Q: An aspartate on a helix of the target, a VapC family toxin from a Roseobacteraceae type II toxin-antitoxin system, meets two arginines and a phenylalanine of a 74-residue minibinder.

The target is: MKPVVLDTNALAMVLTDDRRLPDEIRTTISNAPRTSISAISFYEIGQKVRLGKWDAMAKFAPDLVEIVVADGFDLISLSPDQAVRASLLEWSHRDPFDRMIAAVAIGENAHLASSDAAFDELKDVTRVWA

The starting binder is: QKMKLSNIIPALRRFLNLGKGNGGKLFSKRSEKRKEAFKKLYKQFEELYEKEKEDLSEEDKKVIEESKKIVENN

Predicted structure:
């Protein structure tokens, strides 16, 4: 079984116990040899909370790193090479957070747990969702 | 840096909630890091609860009872 990287929204669903998180993804997280969160997701959550755009996550933001580690996730930095790869992906999707998360998942040889079907356009990304 | 009970118990609950999608199993043999994280959280709960003697809600007591069973069986 391959390791799994969660995108930001999937992480938020775990932290908030969101019913939209599919049972298949709960199984994947429980059984994967490694489940990981990109550093980019931490920035995205912090930024959106600071801007008042993600109230459900506001209670997590001050201690987000500690909380995610306590929940059993590994943390993955974004390397300079992955940042360049993200920017150059042949992909019409413009969101820089999503592009960087995709590059991290590719670099980790991991499945990407994401509800966003836009990732299916990338042949090097294997997206998992219900 | 010590976590508070108000952070530990929700983290234990999140582990249990993920296990519901896996037939109540929180771990496989391949997920040793998750098993160790759960055991660490439960140990932190025990240490802090003994020190602070804080009253737990009925919902939180259920989380602790279920977590204890899982730690004992793994």
């Amino acid at each position: 079984m391959k390791p799994v990287v969660l995108d930001t929204n999937a992480l938020a669903m775990v932290l908030t116990d969101d019913r939209r998180l599919p049972d298949e993804i709960r199984t994947t997280i429980s059984n994967a040899p490694r489940t990981s969160i990109s550093a980019i997701s931490f920035y995205e959550i912090g930024q959106k909370v600071r801007l008042g755009k993600w109230d459900a996550m506001a209670k997590f933001a001050p201690d987000l790193v500690e909380i995610v580690v306590a929940d059993g996730f590994d943390l993955i930095s974004l390397s300079p090479d992955q940042a360049v790869r993200a920017s150059l992906l042949e992909w019409s999707h413009r969101d820089p957070f999503d592009r960087m998360i995709a590059a991290v998942a590719i670099g980790e040889n991991a499945h990407l747990a994401s509800s966003d079907a836009a990732f299916d356009e990338l042949k090097d990304v294997t997206r998992v969702w219900a | 840096q010590k976590m508070k009970l108000s952070n530990i118990i929700p983290a234990l609950r999140r582990f249990l909630n993920l296990g519901k999608g896996n037939g109540g199993k929180l771990f496989s043999k391949r997920s040793e890091k998750r098993k160790e994280a759960f055991k660490k959280l439960y140990k932190q709960f025990e240490e802090l609860y003994e020190k602070e003697k804080e009253d737990l809600s009925e919902e939180d007591k259920k989380v602790i009872e279920e977590s204890k069973k899982i730690v004992e069986n793994n």

What does that aspartate do?

A: Target Asp71 forms a salt bridge with binder Arg14, lies against binder Phe15 and accepts a hydrogen bond to its backbone from binder Arg34. All structures and binding effects here are computed, not measured.

Q: Could the binder substitutions p.Met3Leu/p.Leu18Phe/p.Asp55Glu cost it some grip?

A: Yes, the predicted grip loosens. Leu3 loses Met3's contact with target Ala70, while the bulkier Phe18 reaches only leucine's partners, target Val14, Arg26 and Ile29. Position 55 stays off the interface.

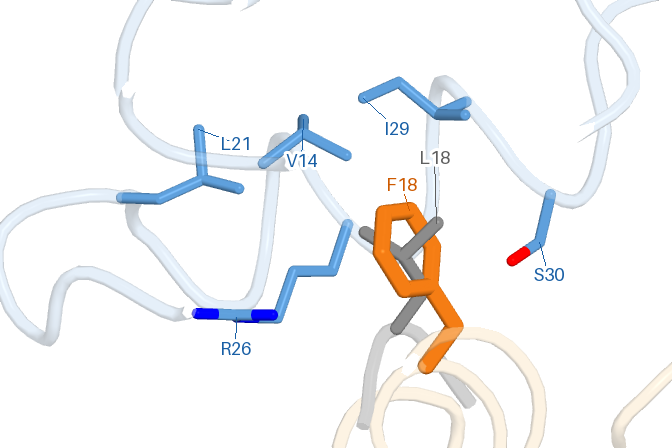
p.Leu18Phe near target Val14, Arg26 and Ile29, with the old side chain gray, the new orange and the target blue. In every panel, a dashed line is a polar contact in that particular model; the text counts only contacts that most of the models share.

Q: Is p.Ser31Glu/p.Lys33Arg/p.Arg34Met likely to reinforce the interaction?

A: No, it is likely much undermined. No reliable complex emerges, though methionine cannot make Arg34's side-chain hydrogen bond to target Asp71, which may matter.

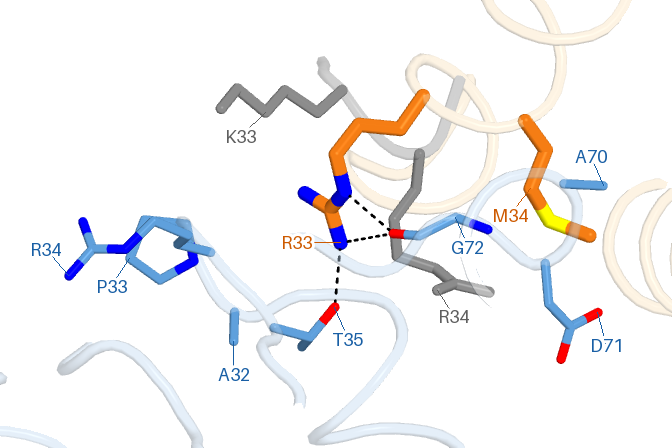
p.Lys33Arg/p.Arg34Met near target Pro33, Asp71 and Gly72.

Q: Does the p.Met3Leu/p.Asn17Ser/p.Gly21Ala variant bind more tightly?

A: Yes, far more tightly in the prediction, and it becomes the current lead. Ser17 hydrogen-bonds to target Asp17 and Arg26. Ala21 keeps glycine's backbone bond to target Thr27 and adds packing against target Asp23 and Arg26. Alanine may also steady the first helix, but no substitution earns sole credit.

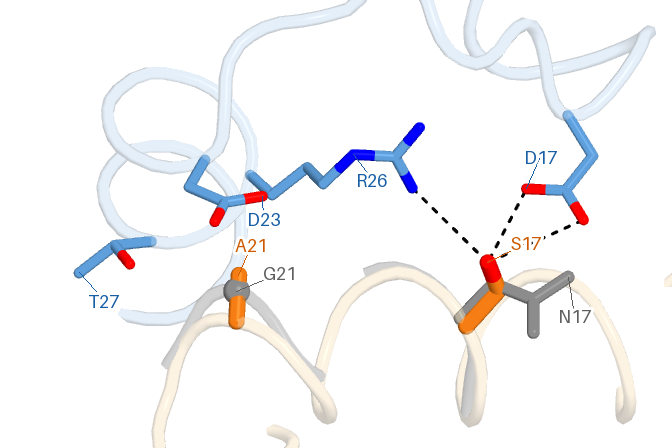
p.Asn17Ser/p.Gly21Ala with target Asp17, Asp23, Arg26 and Thr27.

Q: Characterise the outcome of p.Ser17Arg/p.Asn22His/p.Leu26Tyr.

A: Greatly impaired predicted binding, with no dependable placement. Arginine may be repelled by Ser17's partner, target Arg26, and histidine may not reproduce Asn22's hydrogen bond to target Asn31.

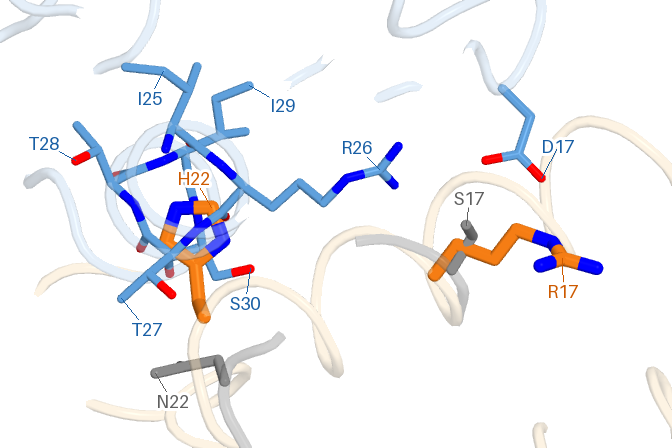
p.Ser17Arg/p.Asn22His laid onto the earlier pose, near target Asp17, Arg26 and Thr27.

Q: Is p.Leu3Val/p.Leu26Phe/p.Arg34Tyr bad news for binding?

A: Yes, very bad news, as modelled. Tyr34 still touches target Ser30 but loses arginine's hydrogen bonds to the target backbone at Ile29 and Asp71. Val3's added contacts with target Glu66 and Ala70 apparently cannot compensate.

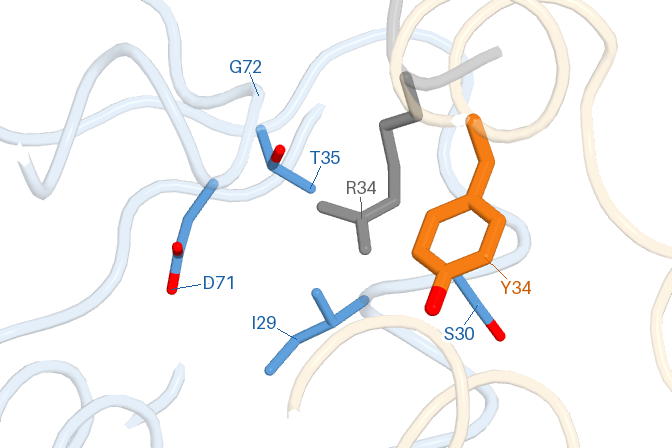
p.Arg34Tyr beside target Ile29, Ser30 and Asp71.

Q: After p.Arg14Ile/p.Ser17Tyr/p.Lys33Met, is binding more or less avid?

A: Far less avid, the prediction suggests. The arrangement is uncertain, but uncharged Ile14 and Met33 cannot keep the salt bridges to target Asp71 and Asp74.

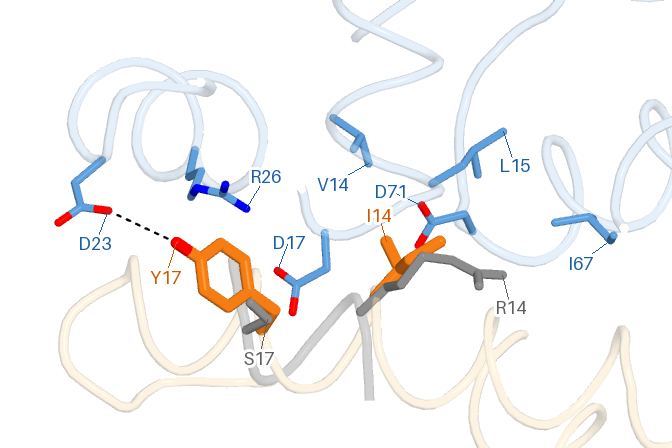
p.Arg14Ile/p.Ser17Tyr near target Leu15, Asp17 and Asp71.

Q: Could p.Arg14Asn/p.Ala21Asp/p.Ala37Val weaken the binder's hold?

A: Yes, the computed hold loosens sharply, leaving no trustworthy complex. Plausibly, Asn14 lacks the charge that suits target Asp71, while Asp21 is repelled by target Asp23.

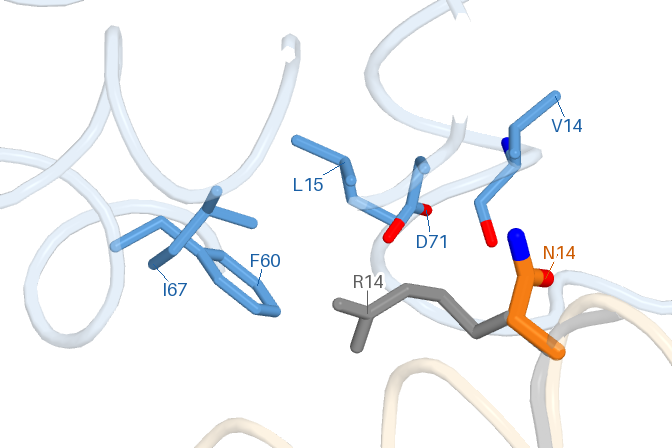
p.Arg14Asn laid onto the earlier pose, near target Leu15 and Asp71.

Q: Is p.Ala21Leu/p.Asn22Val/p.Ser31Ala expected to strengthen the interaction?

A: No, it is expected to weaken it. Leu21 and Val22 give up their predecessors' contacts along the target helix from Asp23 to Asn31. Ala31 touches target Asn31 but has no hydroxyl to bond with the backbone of target Ser30.

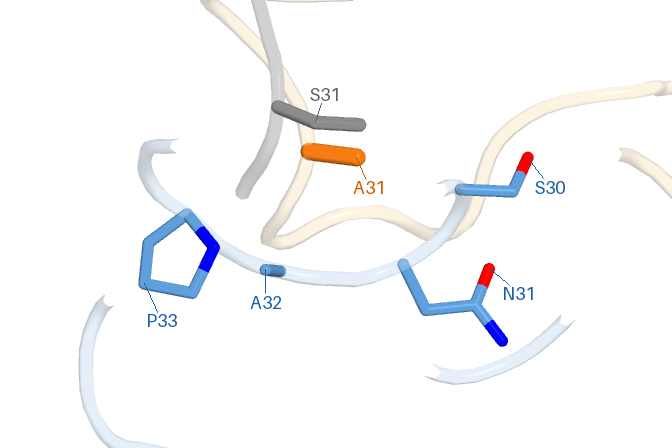
p.Ser31Ala beside target Ser30 and Asn31.

Q: Does p.Ser28Ile/p.Ser31Asn/p.Lys33Arg bind more tightly than the current lead?

A: Yes, predicted binding is tighter, and all three substitutions carry forward. Ile28 trades serine's bond to target Asn31 for a backbone-to-backbone bond with target Ser30, and covers target Asn31, Ala32 and Pro33. At binder position 31, the hydrogen bond moves from the backbone of target Ser30 to that of Ala32. Arg33 keeps the salt bridge to target Asp74 and adds packing along target Gly72 to Asp74. Broader contact probably explains this step's gain.

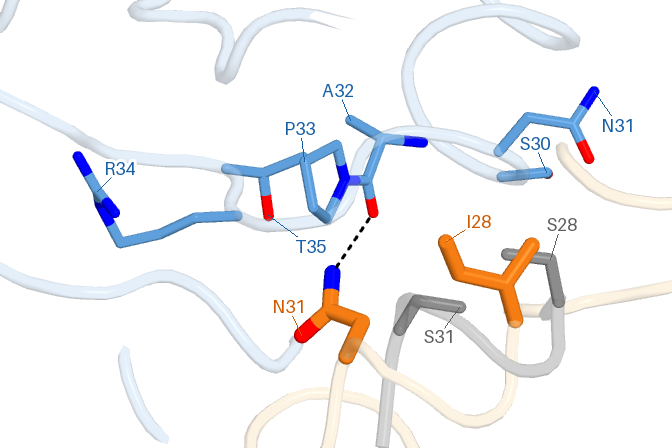
p.Ser28Ile/p.Ser31Asn along target Ser30, Asn31, Ala32 and Pro33.

Q: How does binding fare with p.Gln1Tyr/p.Asn22Gln/p.Lys25His?

A: It is predicted to be severely impaired. Tyr1 extends from target Glu66 to Val65 and Val69, but the longer Gln22 loses the bond to target Asn31, and binder Ile28 loses much of its contact.

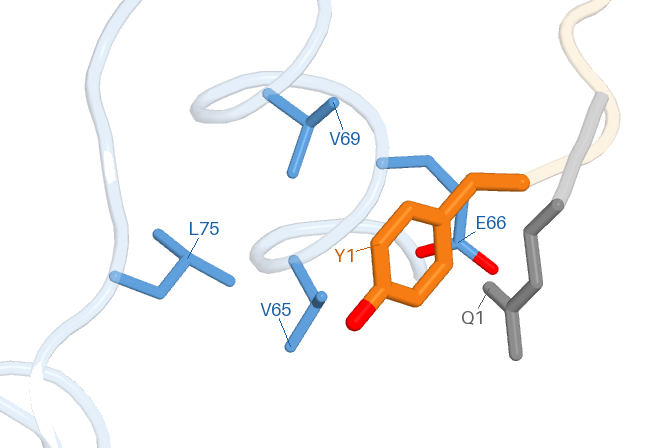
p.Gln1Tyr near target Val65, Glu66 and Val69, with the old binder laid onto the new pose.

Q: Does p.Ser17Asp/p.Arg30Leu/p.Asn31Glu spell trouble?

A: Yes, serious trouble for modelled binding. Serine's hydrogen bonds give way to a negative charge beside target Asp17, which probably repels it. Glu31 loses the bond to target Ala32, and Leu30 makes no lasting contact.

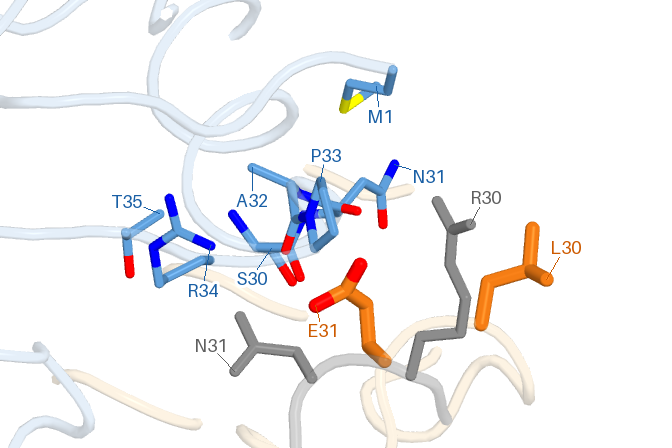
p.Arg30Leu/p.Asn31Glu near target Ala32 and Pro33.

Q: With p.Phe15Met/p.Leu18Ser/p.Arg34Thr, does the binder hold on more or less avidly?

A: Much less avidly, it seems, and its predicted position shifts. Met15 leaves target Asp71, and small, polar Ser18 abandons target Val14, Arg26 and Ile29. Thr34 touches target Asp74 instead of bonding to target Asp71.

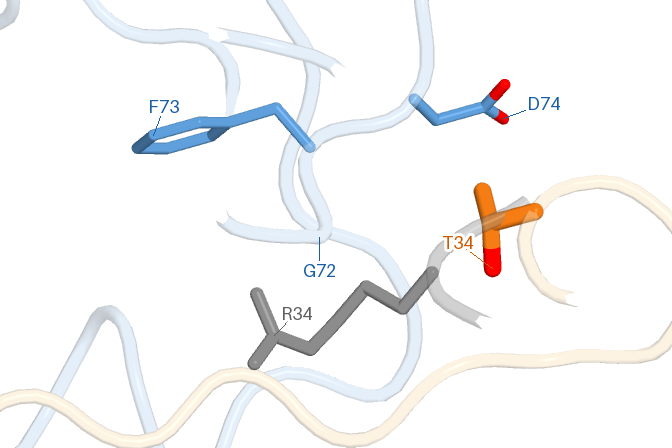
p.Arg34Thr near target Gly72 and Asp74, with the old binder laid onto the new pose.

Q: Could p.Ser17Asn/p.Asn31Ser/p.Arg33Lys cost some grip?

A: Yes, the predicted grip loosens greatly with these starting residues restored. Asn17 bonds to target Asp17 but not Arg26, Ser31 only grazes the target, and Lys33 keeps the bridge to target Asp74 without arginine's packing. Similar chemistry seems insufficient without the fit.

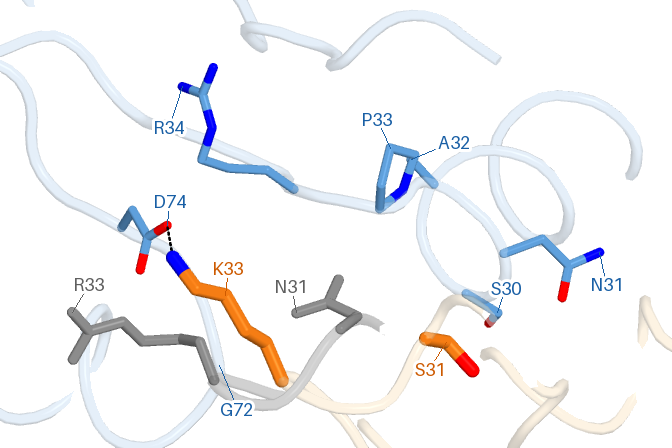
p.Asn31Ser/p.Arg33Lys near target Ala32, Gly72 and Asp74.

Q: Is the interaction likely to be reinforced by p.Ala11Gly/p.Arg14Gly/p.Phe27Tyr?

A: No, it is likely badly undermined, with no convincing bound arrangement. Gly14 cannot bridge to target Asp71, and two glycines may destabilise the binder's first helix.

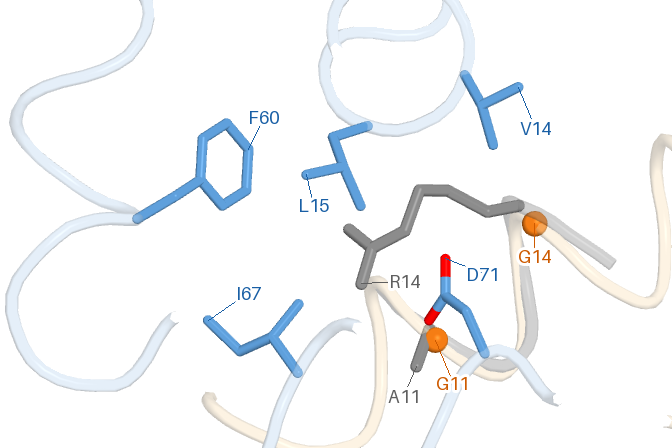
p.Ala11Gly/p.Arg14Gly laid onto the earlier pose, near target Leu15 and Asp71.

Q: Does p.Arg14Tyr/p.Phe15Thr/p.Ser17Lys bind more tightly than the current lead?

A: No, computed binding is far weaker, and the binder sits differently. Tyr14 rests on target Ile67 and Ala70 instead of pairing with Asp71, Thr15 merely brushes target Ala70, and Lys17 loses serine's hydrogen bonds.

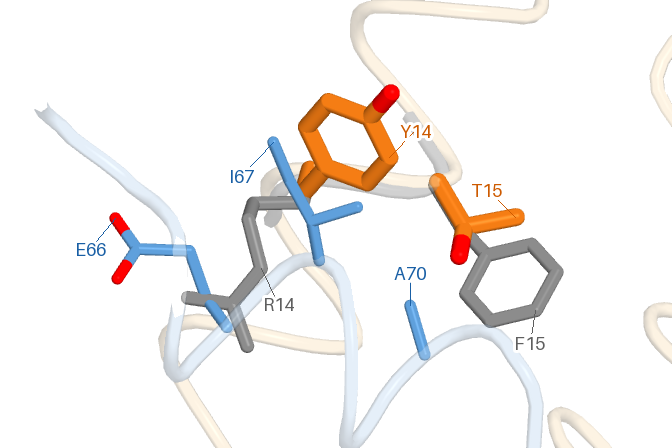
p.Arg14Tyr/p.Phe15Thr near target Ile67 and Ala70, with the old binder laid onto the new pose.

Q: Characterise the outcome of p.Ser17Arg/p.Leu18Met/p.Arg33Thr.

A: Heavily impaired predicted binding. The complex is too uncertain for contacts to explain this step, although threonine cannot replace Arg33's salt bridge to target Asp74.

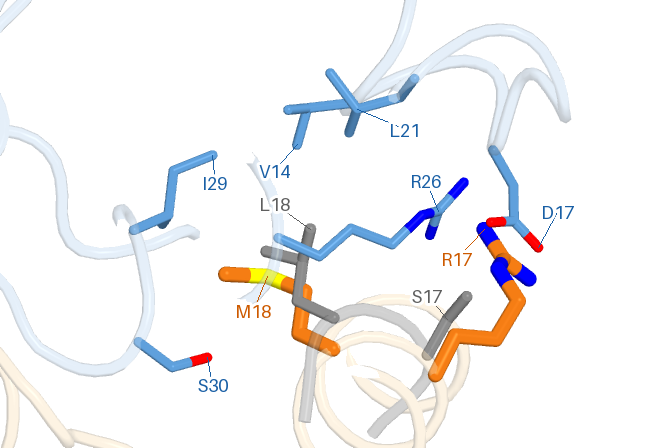
p.Ser17Arg/p.Leu18Met laid onto the earlier pose, near target Val14, Asp17 and Arg26.

Q: Is p.Phe27Glu/p.Asn31Glu/p.Arg34Leu bad news?

A: Yes, predicted binding falls steeply, and the binder finds no clear seat. One possible cause is that leucine's side chain cannot hydrogen-bond to the backbone of target Asp71.

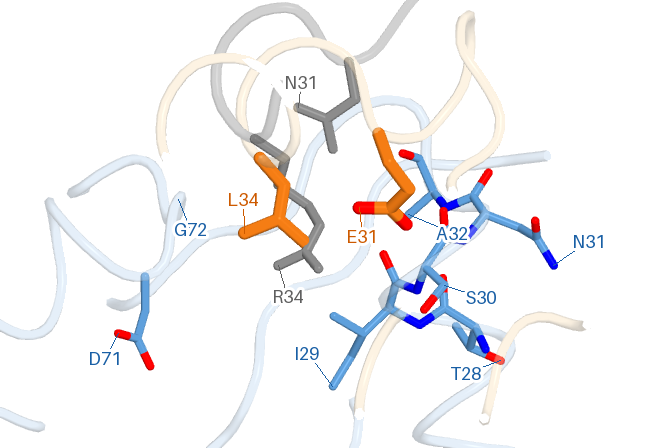
p.Asn31Glu/p.Arg34Leu laid onto the earlier pose, near target Ala32 and Asp71.

Q: After p.Ala11Arg/p.Leu18Phe/p.Ala37Met, is binding more or less avid?

A: It is expected to be far less avid. Both alanines only skim the target, near Asp71, and all three replacements are bulkier. Crowding is plausible, but no reliable structure confirms it.

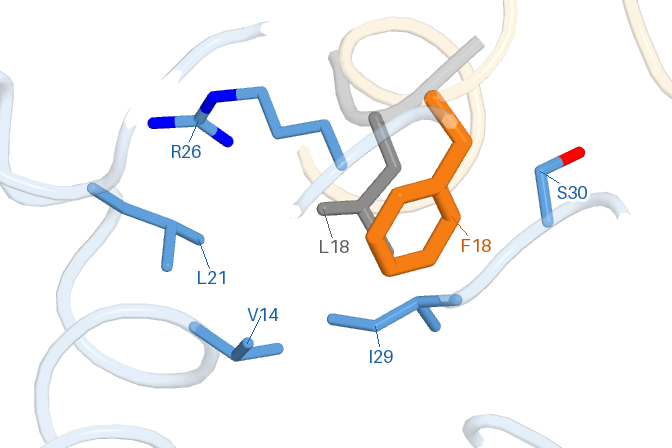
p.Leu18Phe among target Val14, Leu21, Arg26 and Ile29.

Q: Which design comes out best overall?

A: The one carrying p.Met3Leu/p.Asn17Ser/p.Gly21Ala and p.Ser28Ile/p.Ser31Asn/p.Lys33Arg, predicted to bind far better than the start through a confidently modelled interface.

Its sequence is: QKLKLSNIIPALRRFLSLGKANGGKLFIKRNERRKEAFKKLYKQFEELYEKEKEDLSEEDKKVIEESKKIVENN

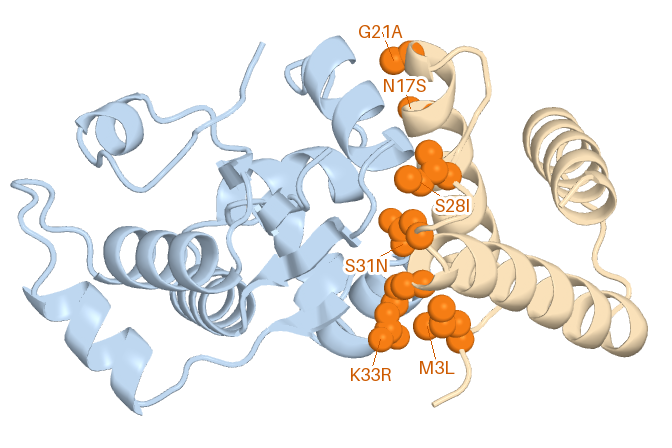
The final complex, with the target pale blue, the binder pale orange and side chains that differ from the start as orange spheres.

Q: What does this target want from a binder?

A: The predictions favor arginines at binder positions 14 and 33 for salt bridges to target Asp71 and Asp74, and at 34 for the backbone of target Asp71, with binder Phe15 alongside. On the first helix they favor small, polar Ser17 between target Asp17 and Arg26, aliphatic Leu18 against target Val14 and Ile29, compact Ala21 by target Asp23, and Asn22's short amide for target Asn31. In the binder's loop, hydrophobic Ile28 and hydrogen-bonding Asn31 suit the target stretch from Ser30 to Pro33.

They disfavor removing those arginines, placing acids at binder positions 17, 21 or 31, and enlarging 17, 18, 21 or 22. Because every step changes three residues together, each single-position preference remains an inference.